The starting design was an antibody Fv set against emfourin, a protealysin inhibitor from an unclassified Frankia.

Target sequence: MRVELERSGGFAGLTLRAVLDTDQLPPDQARKTEAALNTIRWDDQPPSPKGADYYQYQLTVTDPTGRQRSTTLYEPQIPTTLRPLLHQLVARGQLSS

Starting Fv: VH: DVQLQESGPGLVKPSQSLSLTCSVTGYSISLGYLKNWIRQFPGNKLEWMGYILNERIIKYNPSLKNRVSITRDTSKNQFFLKLNSVTAEDTARYYCTRYEGYNPYWGQGTLVTVSA VL: DIVMTQSQKFMSTSVGDRVSITCKASQNVGNRLAWYQQKPGQSPKLLIYSASSRATGVPDRFTGSGSGTDFTLTINNMKSEDLADYFCQQLHSLPETFGAGTKLELK

Predicted starting complex, target first:
Amino acid sequence: MRVELERSGGFAGLTLRAVLDTDQLPPDQARKTEAALNTIRWDDQPPSPKGADYYQYQLTVTDPTGRQRSTTLYEPQIPTTLRPLLHQLVARGQLSS
Amino acid sequence: DVQLQESGPGLVKPSQSLSLTCSVTGYSISLGYLKNWIRQFPGNKLEWMGYILNERIIKYNPSLKNRVSITRDTSKNQFFLKLNSVTAEDTARYYCTRYEGYNPYWGQGTLVTVSA
Amino acid sequence: DIVMTQSQKFMSTSVGDRVSITCKASQNVGNRLAWYQQKPGQSPKLLIYSASSRATGVPDRFTGSGSGTDFTLTINNMKSEDLADYFCQQLHSLPETFGAGTKLELK
Repeated sequence: MRVELERSGGFAGLTLRAVLDTDQLPPDQARKTEAALNTIRWDDQPPSPKGADYYQYQLTVTDPTGRQRSTTLYEPQIPTTLRPLLHQLVARGQLSS
Repeated sequence: DVQLQESGPGLVKPSQSLSLTCSVTGYSISLGYLKNWIRQFPGNKLEWMGYILNERIIKYNPSLKNRVSITRDTSKNQFFLKLNSVTAEDTARYYCTRYEGYNPYWGQGTLVTVSA
Repeated sequence: DIVMTQSQKFMSTSVGDRVSITCKASQNVGNRLAWYQQKPGQSPKLLIYSASSRATGVPDRFTGSGSGTDFTLTINNMKSEDLADYFCQQLHSLPETFGAGTKLELK
């Protein structure tokens, strides 16, 4: 599956974009990534907390059949189980204005 | 609570290198936030020196003419400034900062004097 | 480099006044502008980000306005604790650059 991140809303006005294909991961890491993504409530968007004070994380997942799901999370709303995935995505990311 | 604290020698001789450490508590610097060095000259002028996100994403002020490097050590939760070939014009108060969302955190600054 | 110009280095004022501090960018910076307050012996403190948004804990008497190249920080009902240096910063293009500052003084 293909995982795309867009992080925006920071003081410096930069957008971070990253892409990860779980088919390119070791099988154990791919399984953990997919399990973490299944903890997301894709149909339940909580309200923005103090939206101006936090980065916004937009995740888009495309499965092998081409079906897409997306969600927007603010930093306080990020489940602990997703933090390793987001760290990995940020480490692969590119910054743009 | 996030805290940043600068440390390093307060006096550096001309032509030597200035080396500073920013020690961070309250969060892990391996998280993807911009970590900056900013200096303030006598007369209050502020100059952005550069930032590091991680080892792939580092930017410097071109005015420093490749004299500057910024690095980090995630195992110590520290990031560093090195400024080579200093002159008296590099005398300033040096701040480490971190941008997080819309909340820049500043250290208290450390004075570095470049004098013979 | 984008040059940030604060044309008045000093401004004399009195408690209760409305004070307006200006900052002009040499190029369009959109709304990517911040204002800082700095008191002697302290690091800069963020007042305004994104040209007009107040940072958390900043009193309502501080307002930011403008976009593009011309920006204003306004202090309504000036108080003695507002005597400080004020700096603008653009975050539109690297290198990030600051104005030279405006010092508020009592008349």

All structures and effects on binding described here came from prediction, so they are plausible estimates rather than measurements. Residues are numbered sequentially along each chain, not by an antibody scheme. Those marked VH or VL belong to the binder, and all others to the target.

The target loop from Gly9 to Leu14 lay between the two variable domains, with Phe11 surrounded by VH Tyr99, Tyr102 and Pro104 and by VL Ala34, Leu46, Tyr49 and Leu91. CDR-H1 reached Arg7, Tyr55, Glu75 and His87, while CDR-H2 met Leu14 and the stretch from Ala91 to Leu95. Each variant was made from the best design up to that point, the working design, and compared with it.

## Variant 1: VH position 30

VH Ser30Pro was predicted to bind better. The serine's backbone had hydrogen-bonded to target His87, which the proline only grazed. Elsewhere, VH Ile29 settled against Glu75, VH Tyr102 gained a backbone bond with Asp53, and VL Gln89 met Phe11 as VH Tyr102 left it. The like-charge approach of VH Glu100 to Glu75 also disappeared. Proline restricts the backbone, so it may have helped by shaping CDR-H1. This variant became the working design.

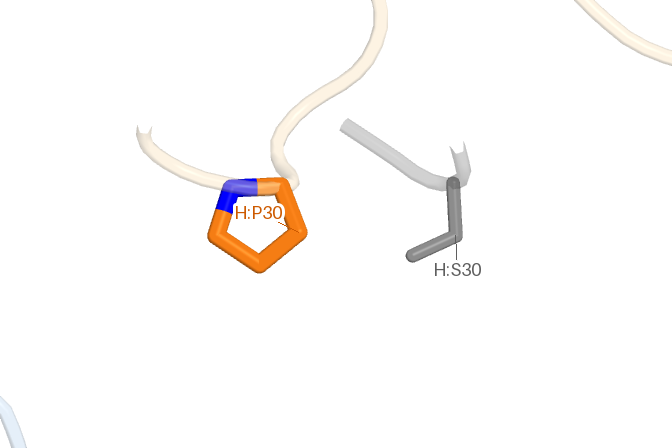
VH Ser30Pro, with the old binder laid onto the new pose, the old side chain gray and the new one orange; target residues, blue in the close-ups, are too distant to be drawn here. These views use one predicted model apiece and draw its polar contacts as dashes; some don't hold up in repeat predictions, and the text doesn't count them.

## Variant 2: VL position 32

VL Arg32Lys was predicted to be neutral. Lysine kept the arginine's hydrogen bond to the backbone of target Gly13 but not its packing there, and VH Tyr51 lost contact with Leu14. Either long, positive side chain appeared to serve, and the working design stayed as it was.

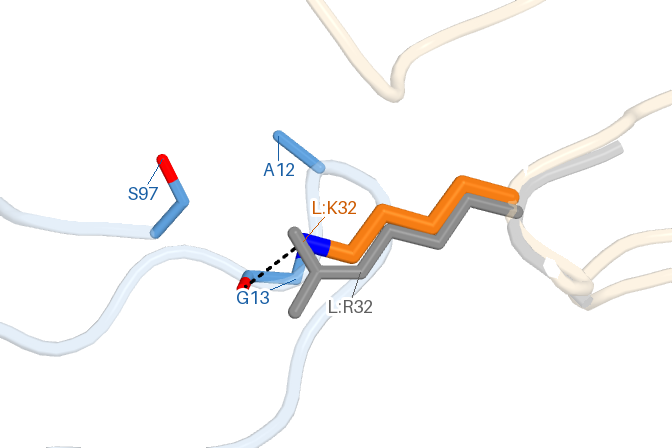
VL Arg32Lys beside target Ala12, Gly13 and Ser97.

## Variant 3: VH position 57 and VL position 91

VH Ile57His/VL Leu91Phe ranked far lower. The histidine kept the contact with target Leu95, added Gln94 and bonded to the backbone of Gly93, which VH Arg56 ceased to do. The phenylalanine still touched Phe11 but gave up Ala12, and it formed a backbone bond with Gly13 as VL Arg32 lost its own. The new bonds thus largely displaced old ones. A bulky ring may have crowded the Phe11 loop, but neither change could be blamed alone.

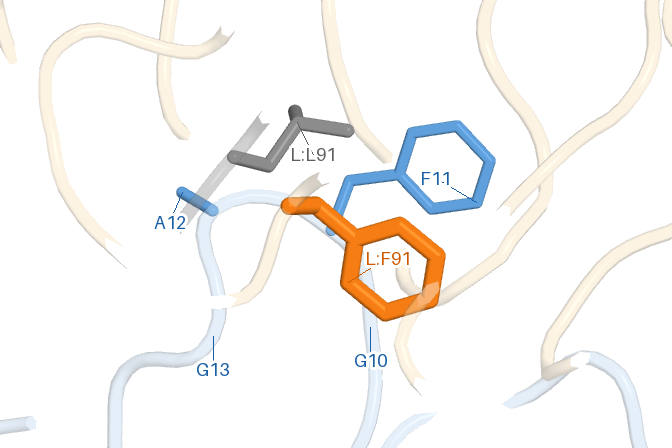
VL Leu91Phe with target Gly10, Phe11, Ala12 and Gly13.

## Variant 4: VH position 99

VH Tyr99Gly was computed to be strongly unfavorable. The tyrosine had rested against target Phe11 and Ala12, and with glycine the complex could not be placed reliably, so no new contacts could be read. Removing the ring probably took away a wall of the Phe11 pocket, and glycine may also have loosened CDR-H3.

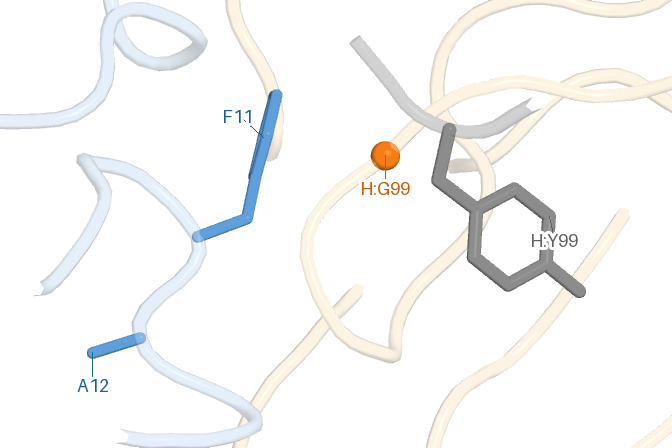
VH Tyr99Gly near target Phe11 and Ala12.

## Variant 5: VH position 33

VH Tyr33Trp was expected to hurt binding. Tryptophan lay against target Tyr55 and Glu75 as tyrosine had, but made no hydrogen bond to Glu75. VH Ile29 also came away from Glu75, and VH Leu31 left Tyr57 and Leu86 while gaining a backbone bond to Arg7. The larger ring seemed to disturb the seating of its CDR-H1 neighbors.

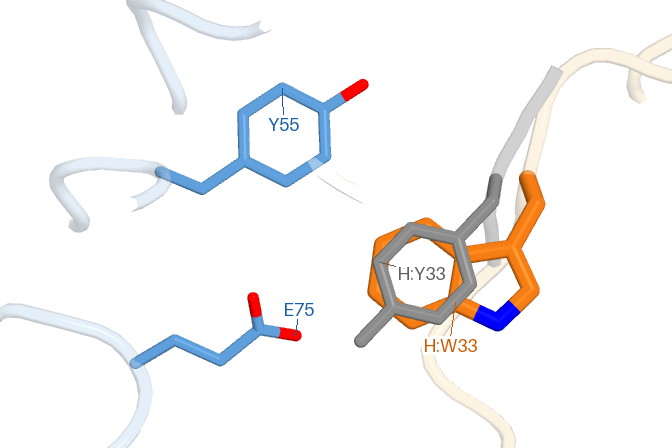
VH Tyr33Trp with target Tyr55 and Glu75.

## Variant 6: VH positions 99 and 104

VH Tyr99Phe/Pro104Thr was predicted to bind much worse. Phenylalanine retained the contacts with target Phe11 and Ala12, and threonine still touched Phe11, although VL Gln89 no longer did. Such small differences hardly explained so large a drop. The missing hydroxyl or a polar threonine beside the Phe11 ring could have mattered, but the pair did not separate these possibilities.

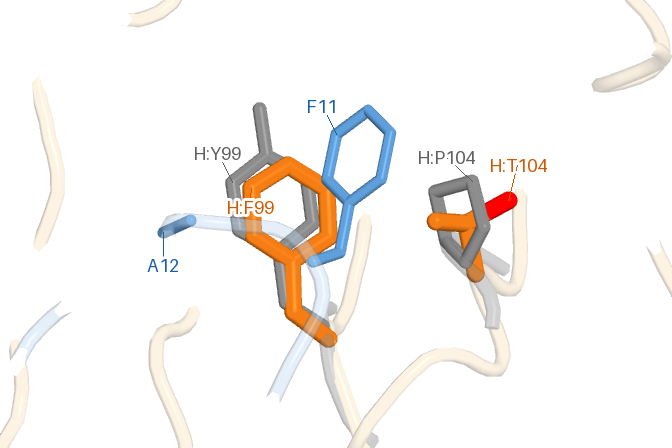
VH Tyr99Phe/Pro104Thr around target Phe11 and Ala12.

## Variant 7: VH position 99

On its own, VH Tyr99His ranked lower. Histidine stayed against target Phe11 but no longer reached Ala12, and VH Tyr102 returned to Phe11. A smaller, more polar ring presumably filled the site only in part, which would fit a penalty milder than that of glycine.

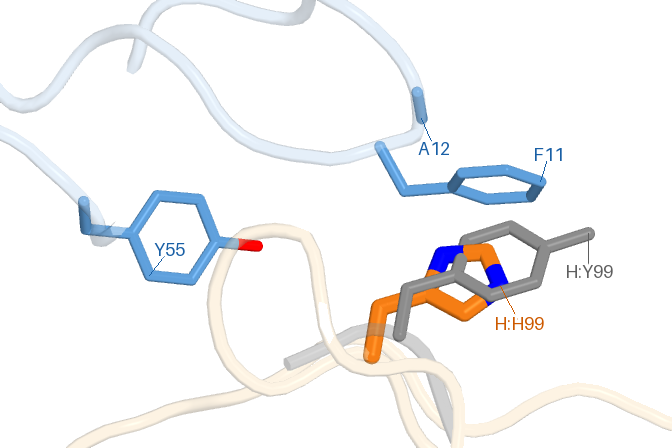
VH Tyr99His with target Phe11, Ala12 and Tyr55.

## Variant 8: VH position 53

VH Leu53Phe was computed to be favorable. Leucine had touched only target Leu95, whereas phenylalanine spanned Leu16, Val90 and Leu95. VH Leu34 also gained contact with Leu14, and the backbone of VH Tyr99 bonded to Tyr55. The broad ring probably covered a hydrophobic patch that leucine had left partly open. The change was carried into the working design.

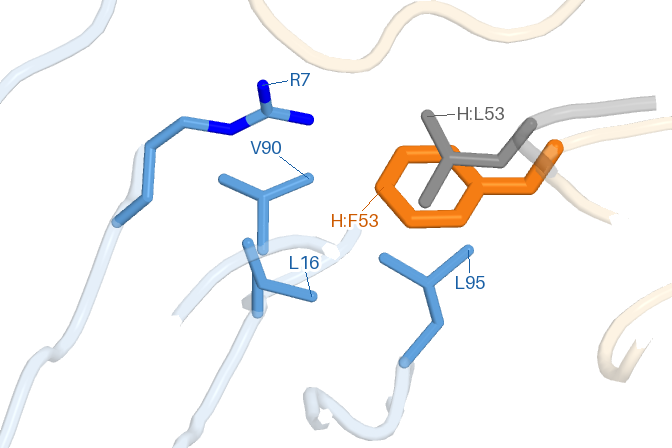
VH Leu53Phe among target Arg7, Leu16, Val90 and Leu95.

## Variant 9: VH positions 32 and 101

VH Gly32Gln/Gly101Leu was predicted to be strongly deleterious. Both positions kept their backbone bonds, to target Arg7 and Phe11 respectively. The glutamine added packing on Val90, and the leucine on Tyr54 and Tyr55. However, VH Tyr99 lost its bond to Tyr55, and both VH Tyr102 and VL Thr56 lost theirs to Asp53. Glycine permits close approach and unusual backbone angles, so one or both new side chains may have strained the fit.

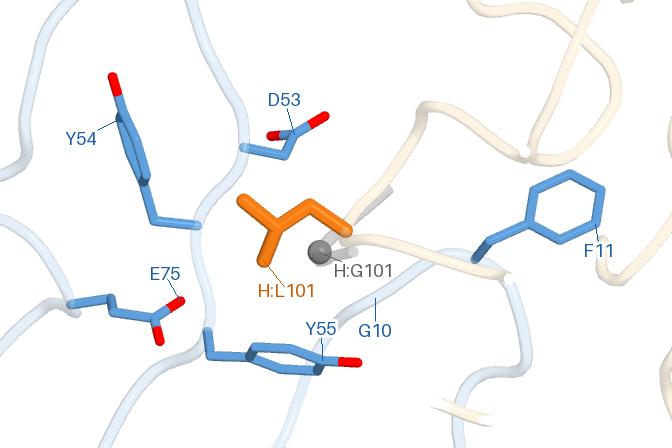
VH Gly101Leu with target Gly10, Phe11, Asp53, Tyr54, Tyr55 and Glu75.

## Variant 10: VH positions 53 and 56

VH Phe53His/Arg56Tyr was expected to hurt considerably. Histidine kept target Leu16 and Leu95 but traded packing on Val90 for a bond to its backbone. The arginine had lain along Arg92 and bonded to the backbone of Ala91, Arg92 and Gly93, whereas tyrosine found no lasting contact. The same bonds to Tyr55 and Asp53 were lost as in the previous variant.

Ala91 and Arg92 end a helix, where free carbonyls suit a positive hydrogen-bond donor. Losing that match and putting a polar ring on a hydrophobic patch were both plausible costs.

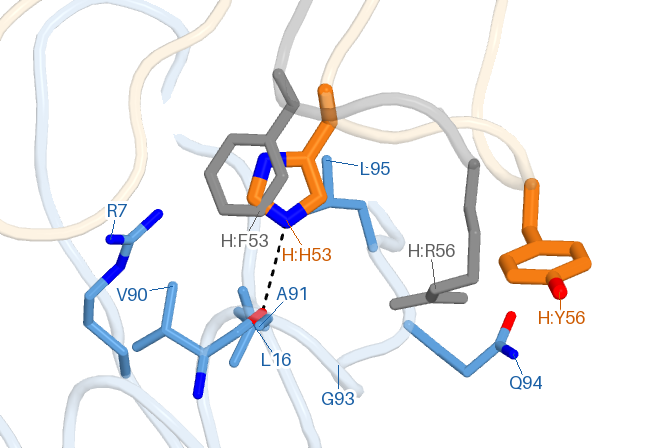
VH Phe53His/Arg56Tyr with target Arg7, Leu16, Val90, Ala91 and Gly93 to Leu95.

## Variant 11: VL position 91

VL Leu91Asp was predicted to bind worse. Aspartate kept the contacts with target Phe11 and Ala12 and added a hydrogen bond to the Ala12 backbone, while VH Tyr99 lost its contact with Ala12 and its bond to Tyr55. A carboxylate is costly to strip of water, and the new bond probably did not repay placing it in these nonpolar surroundings.

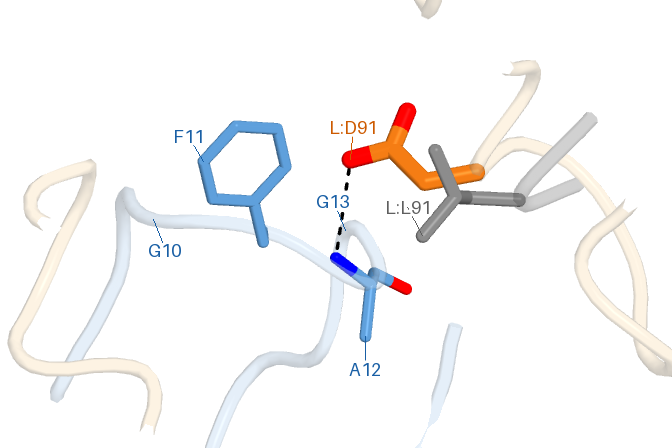
VL Leu91Asp beside target Gly10, Phe11, Ala12 and Gly13.

## Variant 12: VL position 32

VL Arg32Lys, now alongside VH Phe53, ranked about level with the working design. This time lysine merely brushed target Ala12 and Gly13, without the arginine's hydrogen bond. That bond therefore seemed to contribute little, and the arginine was kept.

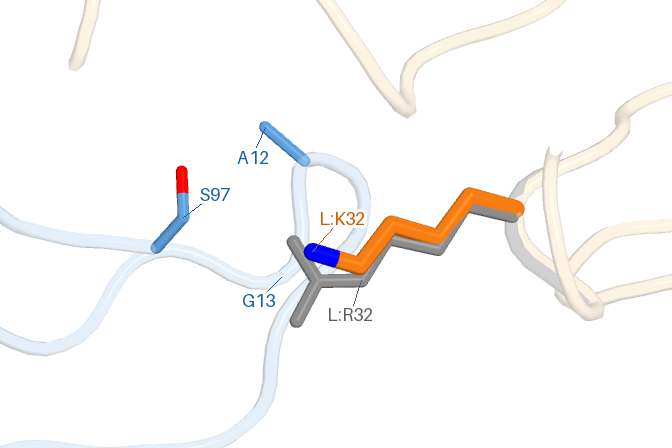
VL Arg32Lys near target Ala12, Gly13 and Ser97.

## Variant 13: VH positions 27 and 104

VH Tyr27Ile/Pro104Leu was predicted to be neutral. The tyrosine had only skimmed target Arg83, and isoleucine made no stable contact. Leucine took over the proline's packing on Phe11, suggesting that another nonpolar residue could line this side of the pocket. Contacts around Tyr54 and Tyr55 were reshuffled, and VH Tyr102 lost its backbone bond with Asp53, so that loss need not bring a penalty. The changes were not adopted.

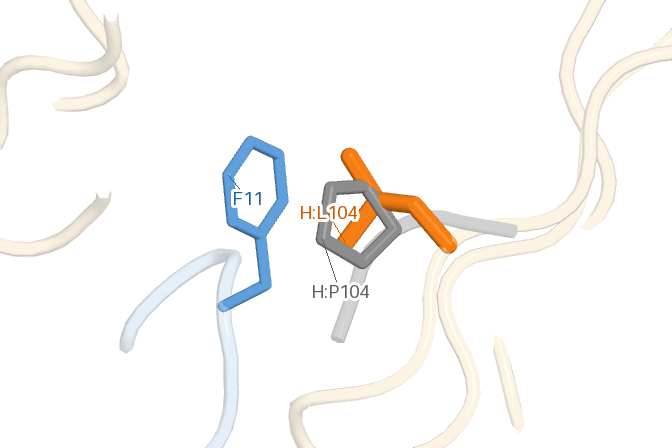
VH Pro104Leu against target Phe11.

## Variant 14: VL position 34

VL Ala34Thr was computed to be unfavorable. Threonine touched target Phe11 as alanine had, but VL Gln89 lost Phe11 and VL Leu91 lost Ala12. The branched, partly polar side chain probably took up room that the target loop needed to seat fully.

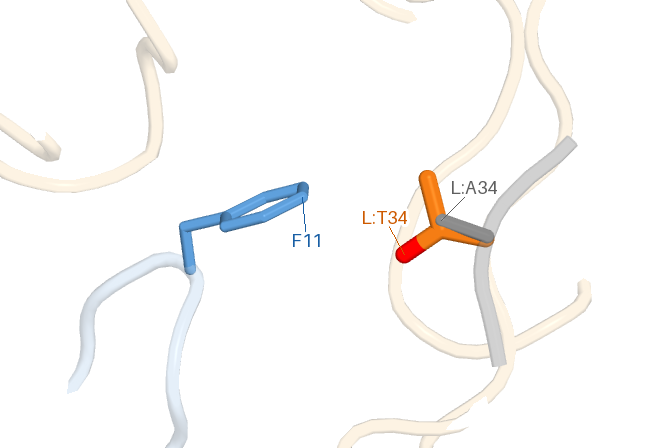
VL Ala34Thr against target Phe11.

## Variant 15: VH positions 34 and 56

VH Leu34Asp/Arg56Ser ranked much lower. Aspartate gave up the leucine's packing on target Leu14 and made only glancing contacts. Serine, presumably too short, held none of the arginine's bonds at the helix end, and bonds to Asp53 and Gly13 vanished elsewhere. This was another large predicted loss involving VH Arg56, although again a second change could have shared the blame.

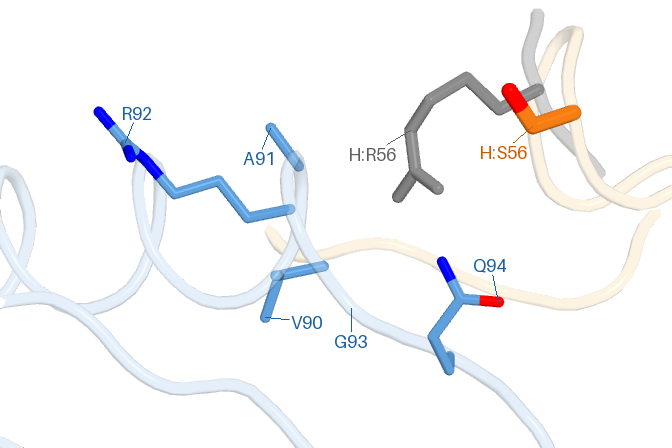
VH Arg56Ser beside the target segment from Val90 to Gln94.

## Variant 16: VH positions 29 and 33

VH Ile29Asp/Tyr33Leu was expected to help. The isoleucine had rested on target Glu75, whereas aspartate engaged the helix, forming a salt bridge and a backbone bond with Arg83 and a hydrogen bond with His87. VH Leu31 also packed against both residues. At VH position 33, the tyrosine had by then been touching only Tyr55, and leucine preserved that contact.

Here, unlike at VL position 91, the carboxylate had a positive partner. That pairing was a likely source of the gain, though the leucine's share was not isolated. Both changes entered the working design.

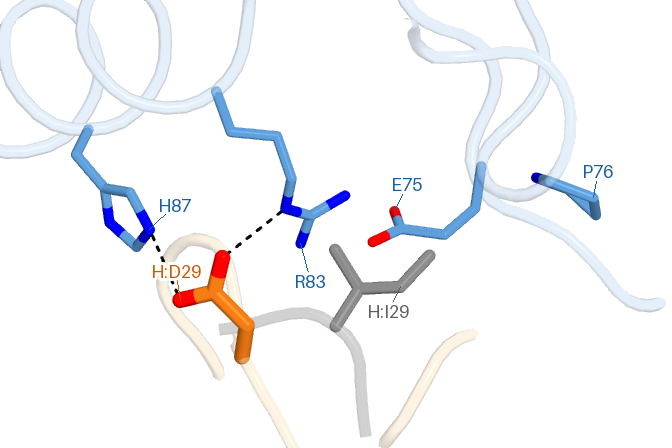
VH Ile29Asp with target Glu75, Pro76, Arg83 and His87.

## Variant 17: VH position 33

VH Leu33Gln was predicted to be deleterious. Glutamine did not hold the leucine's contact with target Tyr55, VH Asp29 lost its packing on Arg83, and VL Gln89 slipped off Phe11. Taken with the tryptophan result, this suggested that the position suited a largely hydrophobic side chain of moderate size, perhaps as much to support CDR-H1 as to touch Tyr55.

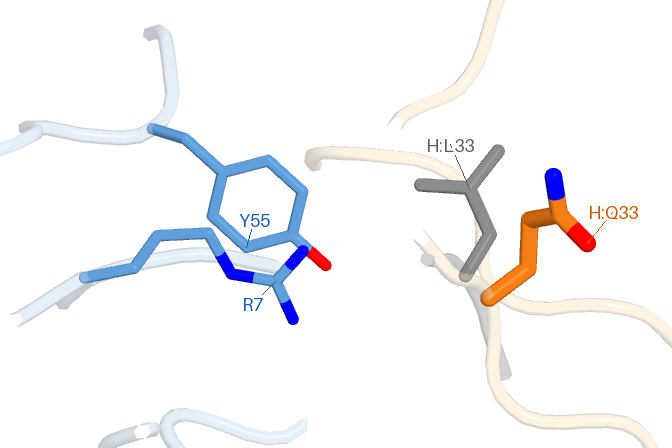
VH Leu33Gln near target Arg7 and Tyr55.

## Variant 18: VH position 57 and VL position 49

VH Ile57Lys/VL Tyr49Ile was predicted to bind far worse. Lysine still lay against target Leu95, but neighboring VH Arg56 lost its packing on Arg92 and its bond to Gly93. The isoleucine kept Phe11 but lacked the hydroxyl with which tyrosine had bonded to Asp53, and VL Arg32 shifted its bonding from Gly13 to Phe11 and Ala12. A charge on the hydrophobic patch and a reshaped pocket wall could each have contributed.

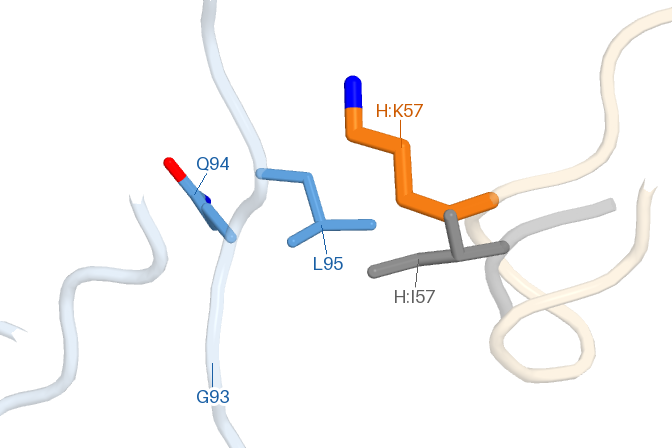
VH Ile57Lys with target Gly93, Gln94 and Leu95.

## The final design and what the target wants

The best design was variant 16, which carried VH Ile29Asp/Ser30Pro/Tyr33Leu/Leu53Phe and an unchanged VL. It ranked far higher than the starting design, and its interface was predicted with confidence.

Final Fv: VH: DVQLQESGPGLVKPSQSLSLTCSVTGYSDPLGLLKNWIRQFPGNKLEWMGYIFNERIIKYNPSLKNRVSITRDTSKNQFFLKLNSVTAEDTARYYCTRYEGYNPYWGQGTLVTVSA VL: DIVMTQSQKFMSTSVGDRVSITCKASQNVGNRLAWYQQKPGQSPKLLIYSASSRATGVPDRFTGSGSGTDFTLTINNMKSEDLADYFCQQLHSLPETFGAGTKLELK

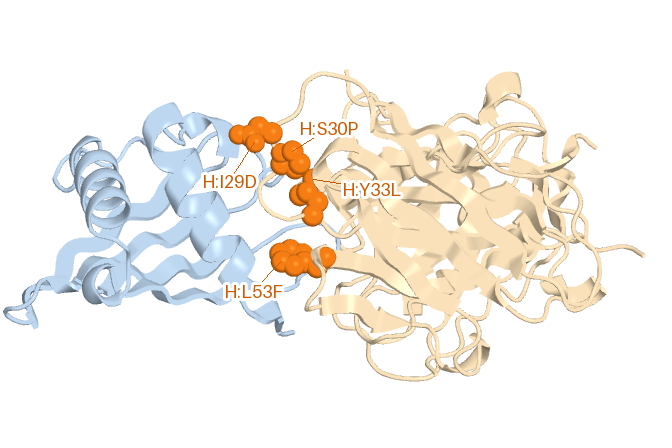
The whole final complex, with the target pale blue, the binder pale orange and the side chains that differ from the start as orange spheres.

The predictions favored a snug, mostly nonpolar pocket for target Phe11, lined by VH Tyr99 and Pro104 and by VL Ala34, Leu46, Tyr49, Gln89 and Leu91, with VH Gly101 bonding backbone to backbone. They preferred tyrosine at VH 99, a small residue at VL 34 and leucine at VL 91. VH 104 appeared to accept leucine, and VL 32, at the rim, took arginine or lysine.

Beyond the pocket, they favored phenylalanine at VH 53 over target Leu16, Val90 and Leu95, with VH Ile57 beside it and VH Arg56 bonding to the backbone at the helix end. In CDR-H1, the favored combination was aspartate at VH 29 facing Arg83 and His87, proline at VH 30, and leucines at VH 31, 33 and 34 against the helix, Tyr55 and Leu14 respectively.

The predictions argued against shrinking VH Tyr99, crowding the Phe11 pocket, placing an unpaired charge in it, or putting tryptophan or glutamine at VH 33. On the weaker evidence of paired changes, they also discouraged replacing VH Arg56, VH Ile57, VL Tyr49 or the glycines at VH 32 and 101. New contacts were no guarantee of better predicted binding, especially when established ones were lost in exchange.